# Editing a helical minibinder against a HEPN domain protein

The target was a HEPN domain-containing protein, or possibly one domain of it. Its site was a mostly helical surface, with exposed hydrophobic side chains bordered by charged and polar ones.

Target sequence: MTEDNRRRNLTLELKRSDESWLAAVNLRGLNLNADAVSRAYYAMVHMARAVLLTEGLEARTHSGVATLLNLHFVRAGRLPSSAPRALTQLQGEREAADDDASAIYSQEDVEDIFARALESCQTCRTLLAQDGWLD

Starting binder, 67 residues: SKKEKLEEELEENLKQVEISLALQKAQKEASGDDSPEAIRELERRAETNAKQIRKFYAFKIKLVEAQ

Predicted structure:
Amino acid sequence: MTEDNRRRNLTLELKRSDESWLAAVNLRGLNLNADAVSRAYYAMVHMARAVLLTEGLEARTHSGVATLLNLHFVRAGRLPSSAPRALTQLQGEREAADDDASAIYSQEDVEDIFARALESCQTCRTLLAQDGWLD
Amino acid sequence: SKKEKLEEELEENLKQVEISLALQKAQKEASGDDSPEAIRELERRAETNAKQIRKFYAFKIKLVEAQ
């Protein structure tokens, strides 16, 4: 992957992360909590993919994203373990919610999920800024 | 500037929160579900929404200012 292509793909992942987060907030405002949680999760996935692209890494699966973050960033002391942990935790919660149409997310559940997702996204964005990847 | 663009996006998203609130209230009124408690809940949800949007853009602006 060329350096120009890597930066372009990283910028696209950041844009998709931002769009997903704002969608999550708007869906919560409509009391569509399951959809809001799904969008918050995807905001983290896109942000994590942007982080992986700084090292030219790509994962084919969402669990692969968390694995690569752990191996190449957490072990290296560049990210806290809480960042990929939030991905793994919310992936499980989202998959359980998708399989049960009767699943109900309380306001407290959504607030906790949003807090964890936003913190993970902001931690990753800070790393990108420090390493010169934000325009 | 990058900061000015983010501020414009912030204001546009806050306007969308107000538009969405107005539409949700109108829907409650049309269906007869517009109790004072229902309206207050819509307003609380919109306030939370606006706070989250402000927090999101404040962080991005902070990073731009640090460049």
């Amino acid at each position: 992957m060329t350096e120009d292509n890597r930066r372009r793909n990283l910028t696209l992942e950041l844009k998709r992360s931002d769009e997903s987060w704002l969608a999550a907030v708007n869906l919560r405002g409509l009391n569509l909590n399951a959809d809001a949680v799904s969008r918050a999760y995807y905001a983290m996935v896109h942000m994590a993919r942007a982080v992986l692209l700084t090292e030219g890494l790509e994962a084919r699966t969402h669990s692969g994203v968390a694995t690569l973050l752990n191996l190449h960033f957490v072990r290296a002391g560049r990210l806290p373990s809480s960042a990929p942990r939030a991905l793994t935790q919310l992936q499980g919660e989202r998959e359980a919610a998708d399989d049960d149409a009767s699943a109900i997310y309380s306001q407290e559940d959504v607030e906790d999920i949003f807090a964890r997702a936003l913190e993970s996204c902001q931690t990753c964005r800070t790393l990108l800024a420090q390493d010169g990847w934000l325009d | 500037s990058k900061k000015e663009k983010l501020e414009e996006e912030l204001e546009e998203n806050l306007k969308q929160v107000e538009i969405s609130l107005a539409l949700q209230k109108a829907q409650k009124e049309a269906s007869g579900d517009d109790s004072p408690e229902a309206i207050r809940e819509l307003e609380r949800r919109a306030e939370t929404n606006a706070k989250q949007i402000r927090k999101f853009y404040a962080f991005k602006i902070k990073l731009v200012e640090a460049q």

The binder met the site mainly through its second helix, which lay across target Trp21, Leu22 and Val25 and continued past target Gln122 and Arg125. Each mutant was made from the current lead, the best design up to that point, and compared with it. All structures and effects were computed, and none was confirmed by experiment.

## S20L, F56M and Y57F

Together, S20L, F56M and Y57F seemed highly unfavorable to predicted binding. Binder Phe56 had rested against target Asp18, Trp21 and Leu22, whereas binder Ser20 and Tyr57 only grazed the surface. Losing the Phe56 ring was the likeliest cause, but the mutant gave no reliable pose to inspect.

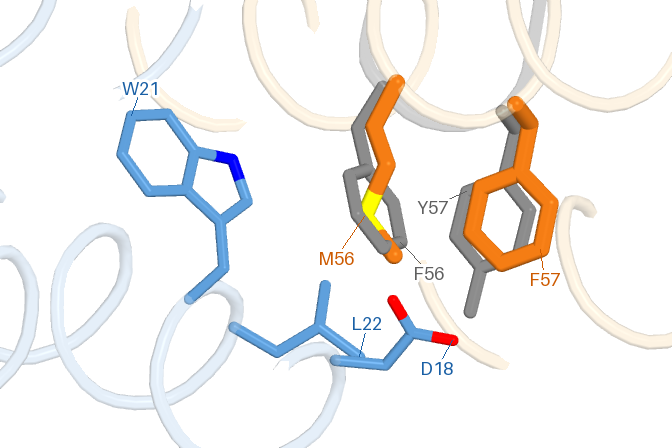
F56M and Y57F near target Asp18, Trp21 and Leu22, with old side chains gray, new ones orange and target residues blue. Throughout, dashed lines are the polar contacts of just the one model drawn; the text counts only contacts that most of the models share.

## N49I

The N49I mutant was predicted to bind less tightly than the current lead. On the second helix, isoleucine kept asparagine's contact with target Val25 and added Gly29, but binder Gln24 came off target Leu30 and binder Ile53 off target Val25. The bulkier, nonpolar side chain may have disturbed the surrounding fit.

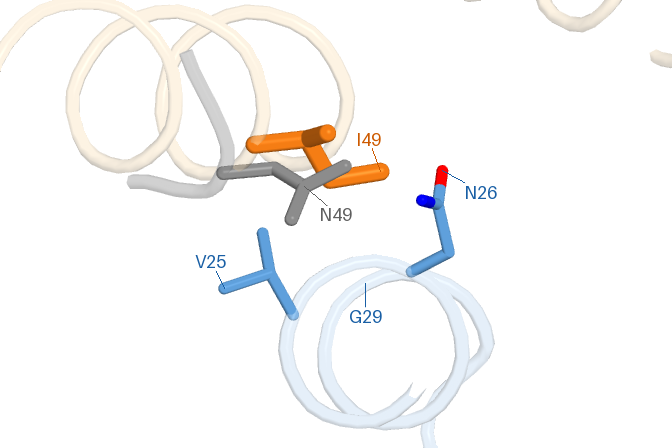
N49I beside target Val25, Asn26 and Gly29.

## S20Y, N49P and F56V

For S20Y, N49P and F56V, the predicted outcome was a large loss of affinity. No trustworthy complex emerged. Proline lacks the amide hydrogen that a helix needs, and valine probably could not cover the target surface under binder Phe56. Either might have been responsible, as might the bulky tyrosine near target Leu30.

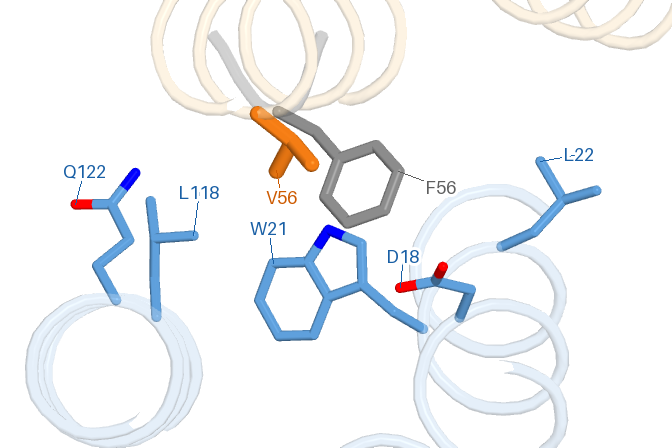
F56V among target Asp18, Trp21, Leu22, Leu118 and Gln122.

## F59I

The computed binding call for F59I was a large loss. Binder Phe59 had lain against target Gln122 and Arg125, and with isoleucine the binder could no longer be placed with confidence. Those long polar side chains offer nonpolar stems and flat ends, which probably suited a ring better than a short, branched group.

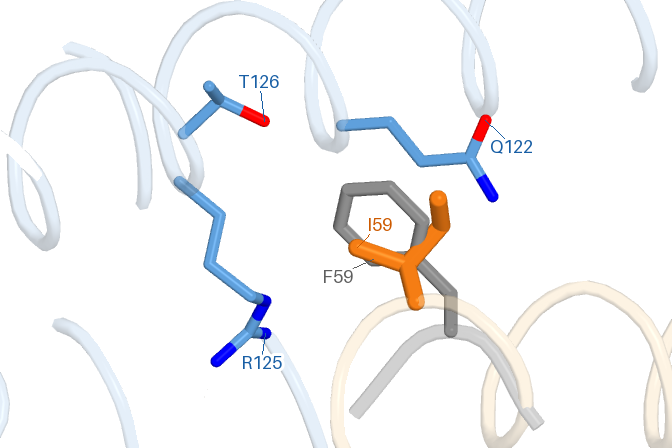
F59I beside target Gln122, Arg125 and Thr126.

## K2Q, F56Y and L63W

Placed in the current lead, K2Q, F56Y and L63W appeared very unfavorable to modelled binding. Binder Lys2 had hydrogen-bonded to the backbone of target Asp135, and binder Leu63 had touched target Arg125 and Ala129. Enlarging the packed side chains at binder positions 56 and 63 may have crowded the interface, though the pose was too uncertain to tell.

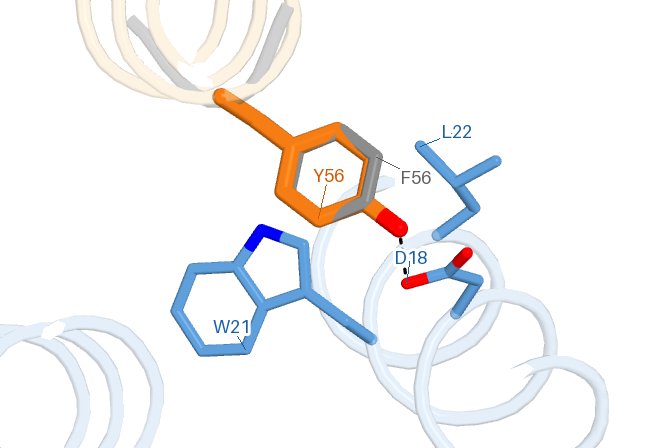
F56Y with target Asp18, Trp21 and Leu22.

## S20A, Q52R and F59Y

The mutant carrying S20A, Q52R and F59Y was expected to bind far less tightly than the current lead. Binder Tyr59 kept the ring's packing and added hydrogen bonds to target Thr126 and the Gln122 backbone. However, binder Arg52, still on target Val25, brought a positive charge close to target Arg28, and binder Ala20 gave up a faint contact with target Leu30. Repulsion was a plausible cause, and the new hydrogen bonds did not rescue the combination.

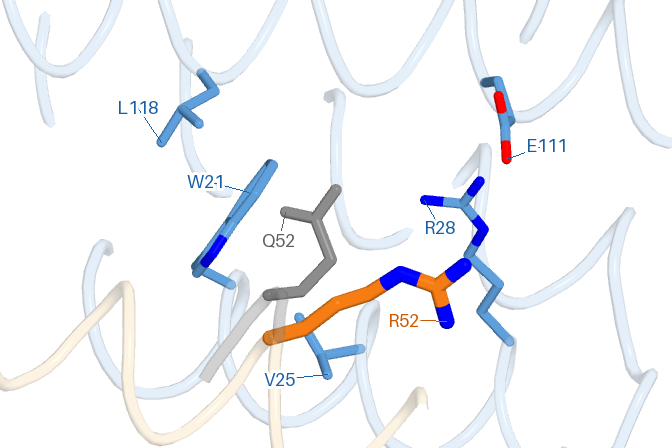
Q52R among target Trp21, Val25, Arg28, Glu111 and Leu118.

## A26K and Q52M

For A26K with Q52M, the prediction was a gain of affinity. Binder Gln52 had packed only against target Val25, while methionine also reached Arg28 and Phe114, and binder Thr48 settled onto target Arg28. A flexible, nonpolar chain seemed well suited to this patch. Binder position 26 had no stable contact before or after, so Met52 was the likelier contributor, although it was not tested alone. Both edits were carried forward.

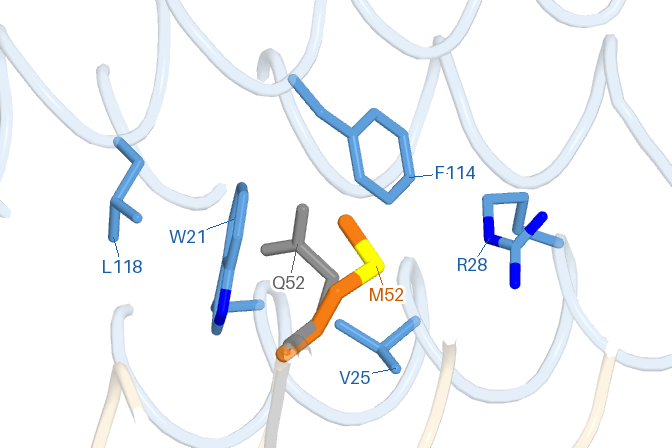
Q52M among target Trp21, Val25, Arg28, Phe114 and Leu118.

## F56M

On its own, F56M seemed strongly unfavorable to predicted binding. Methionine still touched target Asp18, Trp21 and Leu22, and binder Asn13 picked up target Leu22, but binder Met52 lost target Arg28. Reaching the same neighbors was apparently not enough, which suggested that the breadth and rigidity of the phenyl ring mattered.

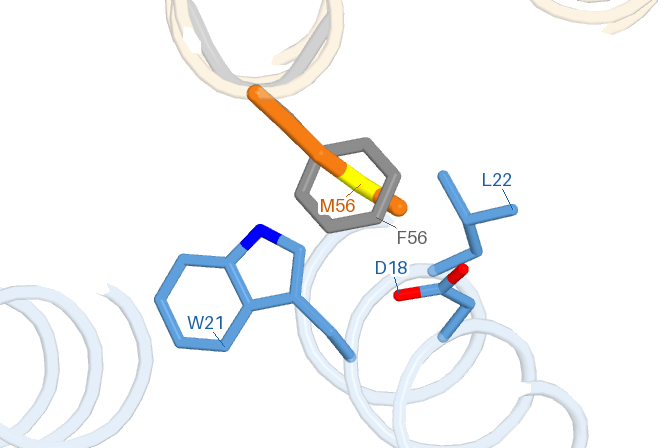
F56M beside target Asp18, Trp21 and Leu22.

## L42I, T48N and K55E

With L42I, T48N and K55E, the binder was predicted to hold the target more tightly than the current lead did. The contacts did not readily explain this. On the second helix, position 42 stayed clear of the target, Asn48 largely withdrew from target Arg28, and Glu55 gave up lysine's contact with target Leu118, although binder Arg45 gained packing against target Gly29. Less positive charge near the target's arginines might have helped. All three edits entered the current lead.

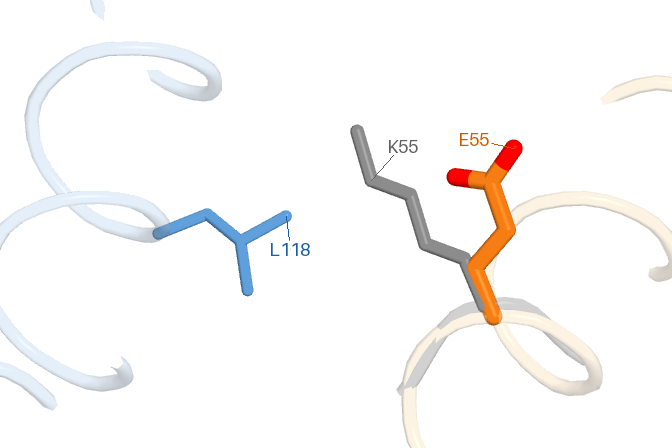
K55E with target Leu118.

## R45A, I53R and F56L

The computed call for R45A, I53R and F56L was a large loss of binding, and the mutant had no dependable pose. Binder Arg45 had hydrogen-bonded to the backbone of target Gly29 and leaned on target Asn31, a reach that alanine lacks. The other edits put a charge where binder Ile53 had met target Val25 and removed the binder's Phe56 ring. Any of these could have contributed.

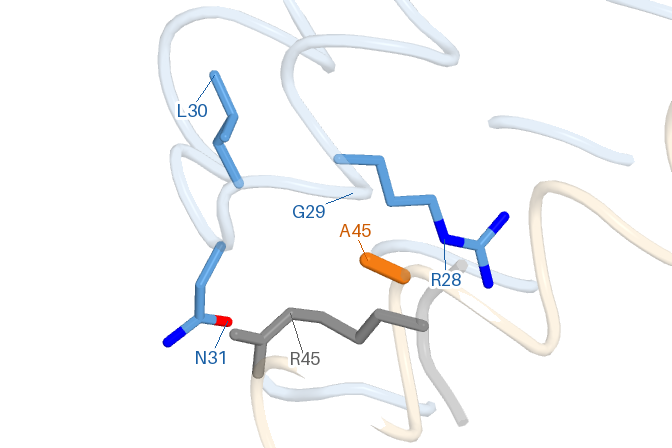
R45A, laid onto the earlier design's pose, near target Arg28, Gly29, Leu30 and Asn31.

## N13Q

N13Q appeared inconsequential for predicted binding and was not kept. On the binder's first helix, the extra methylene turned a glancing touch on target Leu22 into steady packing. Binder Phe56 already lay against that leucine, so there may have been little left to gain.

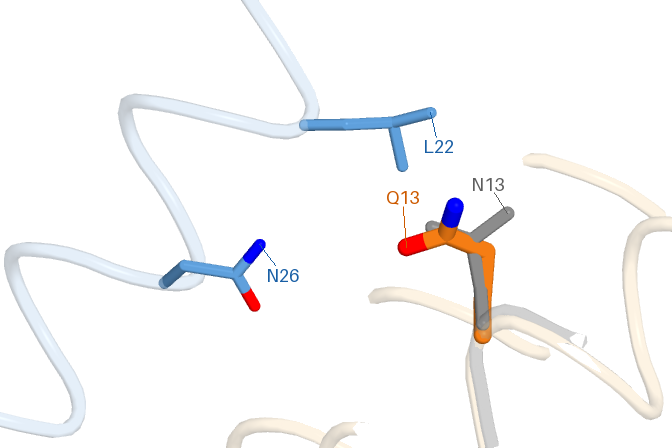
N13Q near target Leu22 and Asn26.

## N49Y and M52E

The N49Y and M52E mutant was modelled as binding much less tightly than the current lead. Binder Tyr49 traded asparagine's hydrogen bond to the target Val25 backbone for one to target Asn26. Binder Glu52 formed a salt bridge with target Arg28 but lost Phe114, and binder Ile53 left target Val25. The new polar pairings probably did not repay the lost hydrophobic packing, though tyrosine's bulk could also have been responsible.

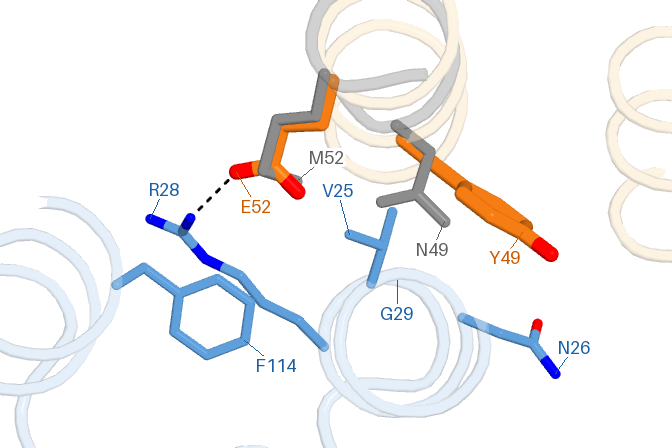
N49Y and M52E with target Val25, Asn26, Arg28, Gly29 and Phe114.

## S20R and Q67E

For S20R with Q67E, the predicted outcome was a steep drop in affinity. Binder Arg20 reached target Gly29 and Leu30, where serine had only brushed Leu30, but it may have displaced its neighbors: binder Gln24 lost target Leu30, and binder Arg45 lost its hydrogen bond to target Gly29. At the binder's C terminus, Glu67 also gave up glutamine's hydrogen bond to the backbone of target Leu134.

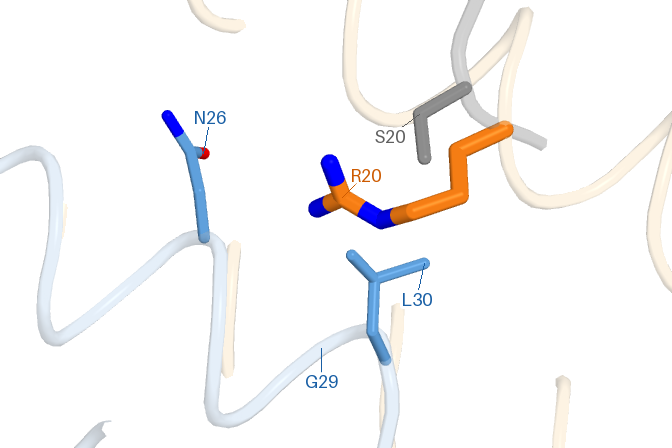
S20R near target Asn26, Gly29 and Leu30.

## N49T

The computed binding call for N49T was a gain, and this mutant became the current lead. Threonine packed against target Val25 and Asn26, although asparagine's hydrogen bond to the Val25 backbone disappeared and binder Ile53 loosened from that valine. Isoleucine, also beta-branched, had fared worse in the starting design, so threonine's smaller size or its hydroxyl probably made the difference.

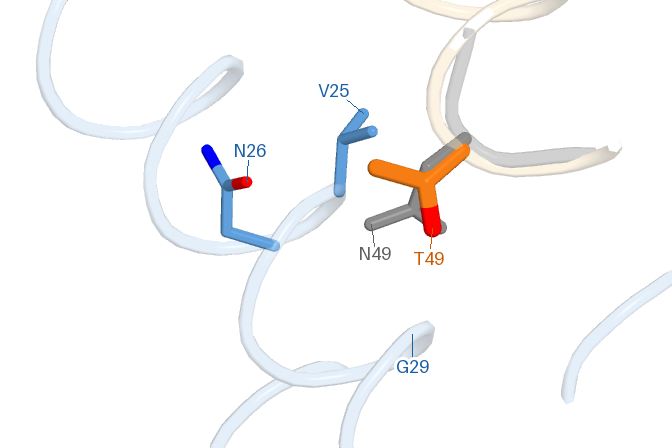
N49T beside target Val25, Asn26 and Gly29.

## R45Q, M52I and I53V

In combination, R45Q, M52I and I53V seemed highly unfavorable to predicted binding. Binder Gln45 hydrogen-bonded to target Asn31 in place of arginine's packing against Gly29 and Asn31. Binder Ile52 kept target Val25 but fell short of Arg28 and Phe114, and binder Val53 only skimmed target Val25. Each edit shortened a side chain's reach, which probably left the site less well covered.

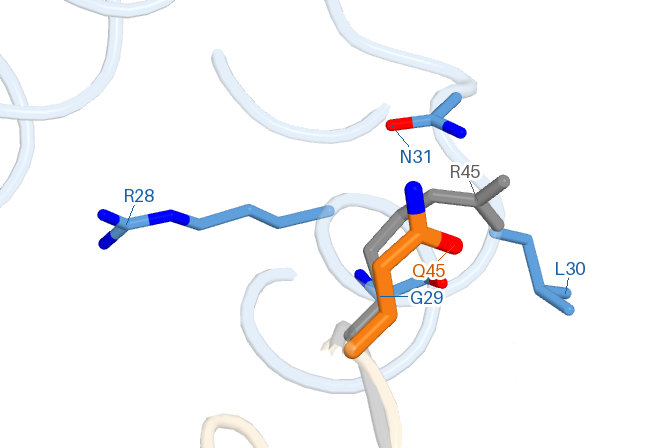
R45Q near target Arg28, Gly29, Leu30 and Asn31.

## T49S

The T49S mutant was predicted to bind about as tightly as the current lead, so threonine stayed. Serine made only light contact with target Val25 and Gly29, but binder Ile53 regained target Val25 and binder Gln24 hydrogen-bonded to the target Gly29 backbone. These adjustments may have offset the loss of threonine's packing.

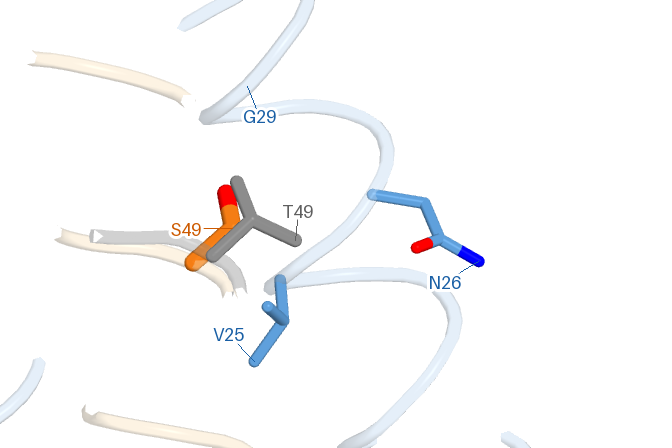
T49S with target Val25, Asn26 and Gly29.

## N48E and K60Q

For N48E with K60Q, the prediction was essentially no change in affinity, and neither edit was kept. Binder Glu48 gained a salt bridge with target Arg28 but sat near the like-charged target Glu111. Binder Gln60 lost lysine's salt bridge with target Asp18, yet replaced a like-charge approach to target Arg125 with a hydrogen bond. The effects may have cancelled within each position or between the two.

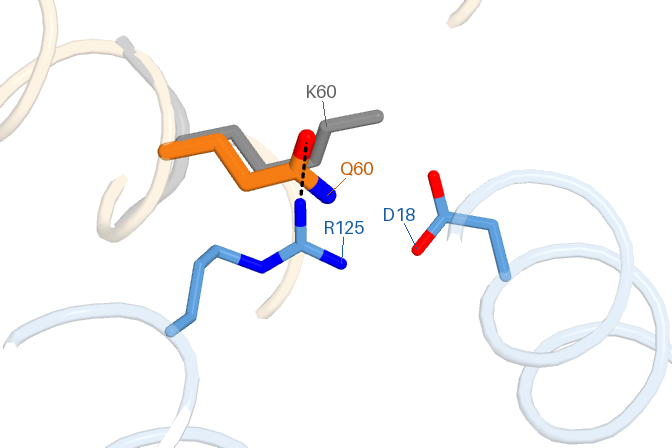
K60Q with target Asp18 and Arg125.

## The final design

The best design was the N49T mutant, which carried A26K, L42I, T48N, N49T, Q52M and K55E. Its predicted binding was far better than that of the starting binder, and its interface was modelled with confidence.

Final sequence: SKKEKLEEELEENLKQVEISLALQKKQKEASGDDSPEAIREIERRAENTAKMIREFYAFKIKLVEAQ

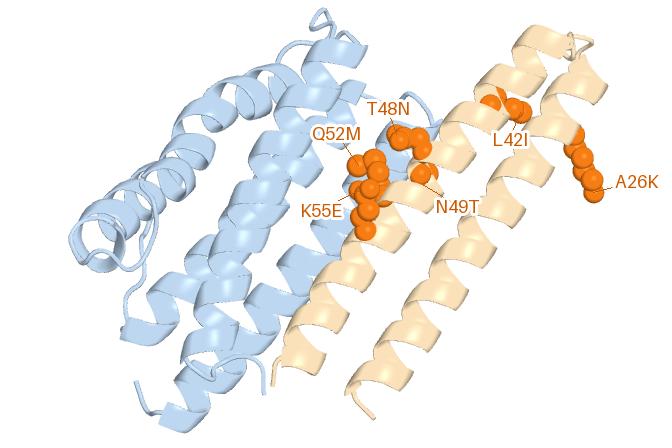
The whole final complex, with the target pale blue, the binder pale orange and the side chains that differ from the start as orange spheres.

## What this target wants from a binder

The predictions favored a helix presenting phenylalanine at position 56, against target Asp18, Trp21 and Leu22, and at position 59, against target Gln122 and Arg125. Single edits removing either ring were very costly. They also favored a small hydroxyl-bearing residue, threonine or serine, at binder position 49. Binder position 52 appeared to need a long, flexible, nonpolar chain spanning target Val25, Arg28 and Phe114, though that evidence came only from combined edits.

Around this core, the favored design kept binder Gln24 on target Leu30, binder Arg45 on target Gly29 and Asn31, binder Tyr57 on target Leu22, and binder Leu63 on target Arg125 and Ala129. The salt bridge from binder Lys60 to target Asp18 seemed exchangeable.

On the binder, the predictions argued against isoleucine at 49 and, less directly, against charged or beta-branched residues at 52 and bulky ones at 20. A new hydrogen bond or salt bridge was a poor guide to improvement, particularly when it came at the expense of existing packing.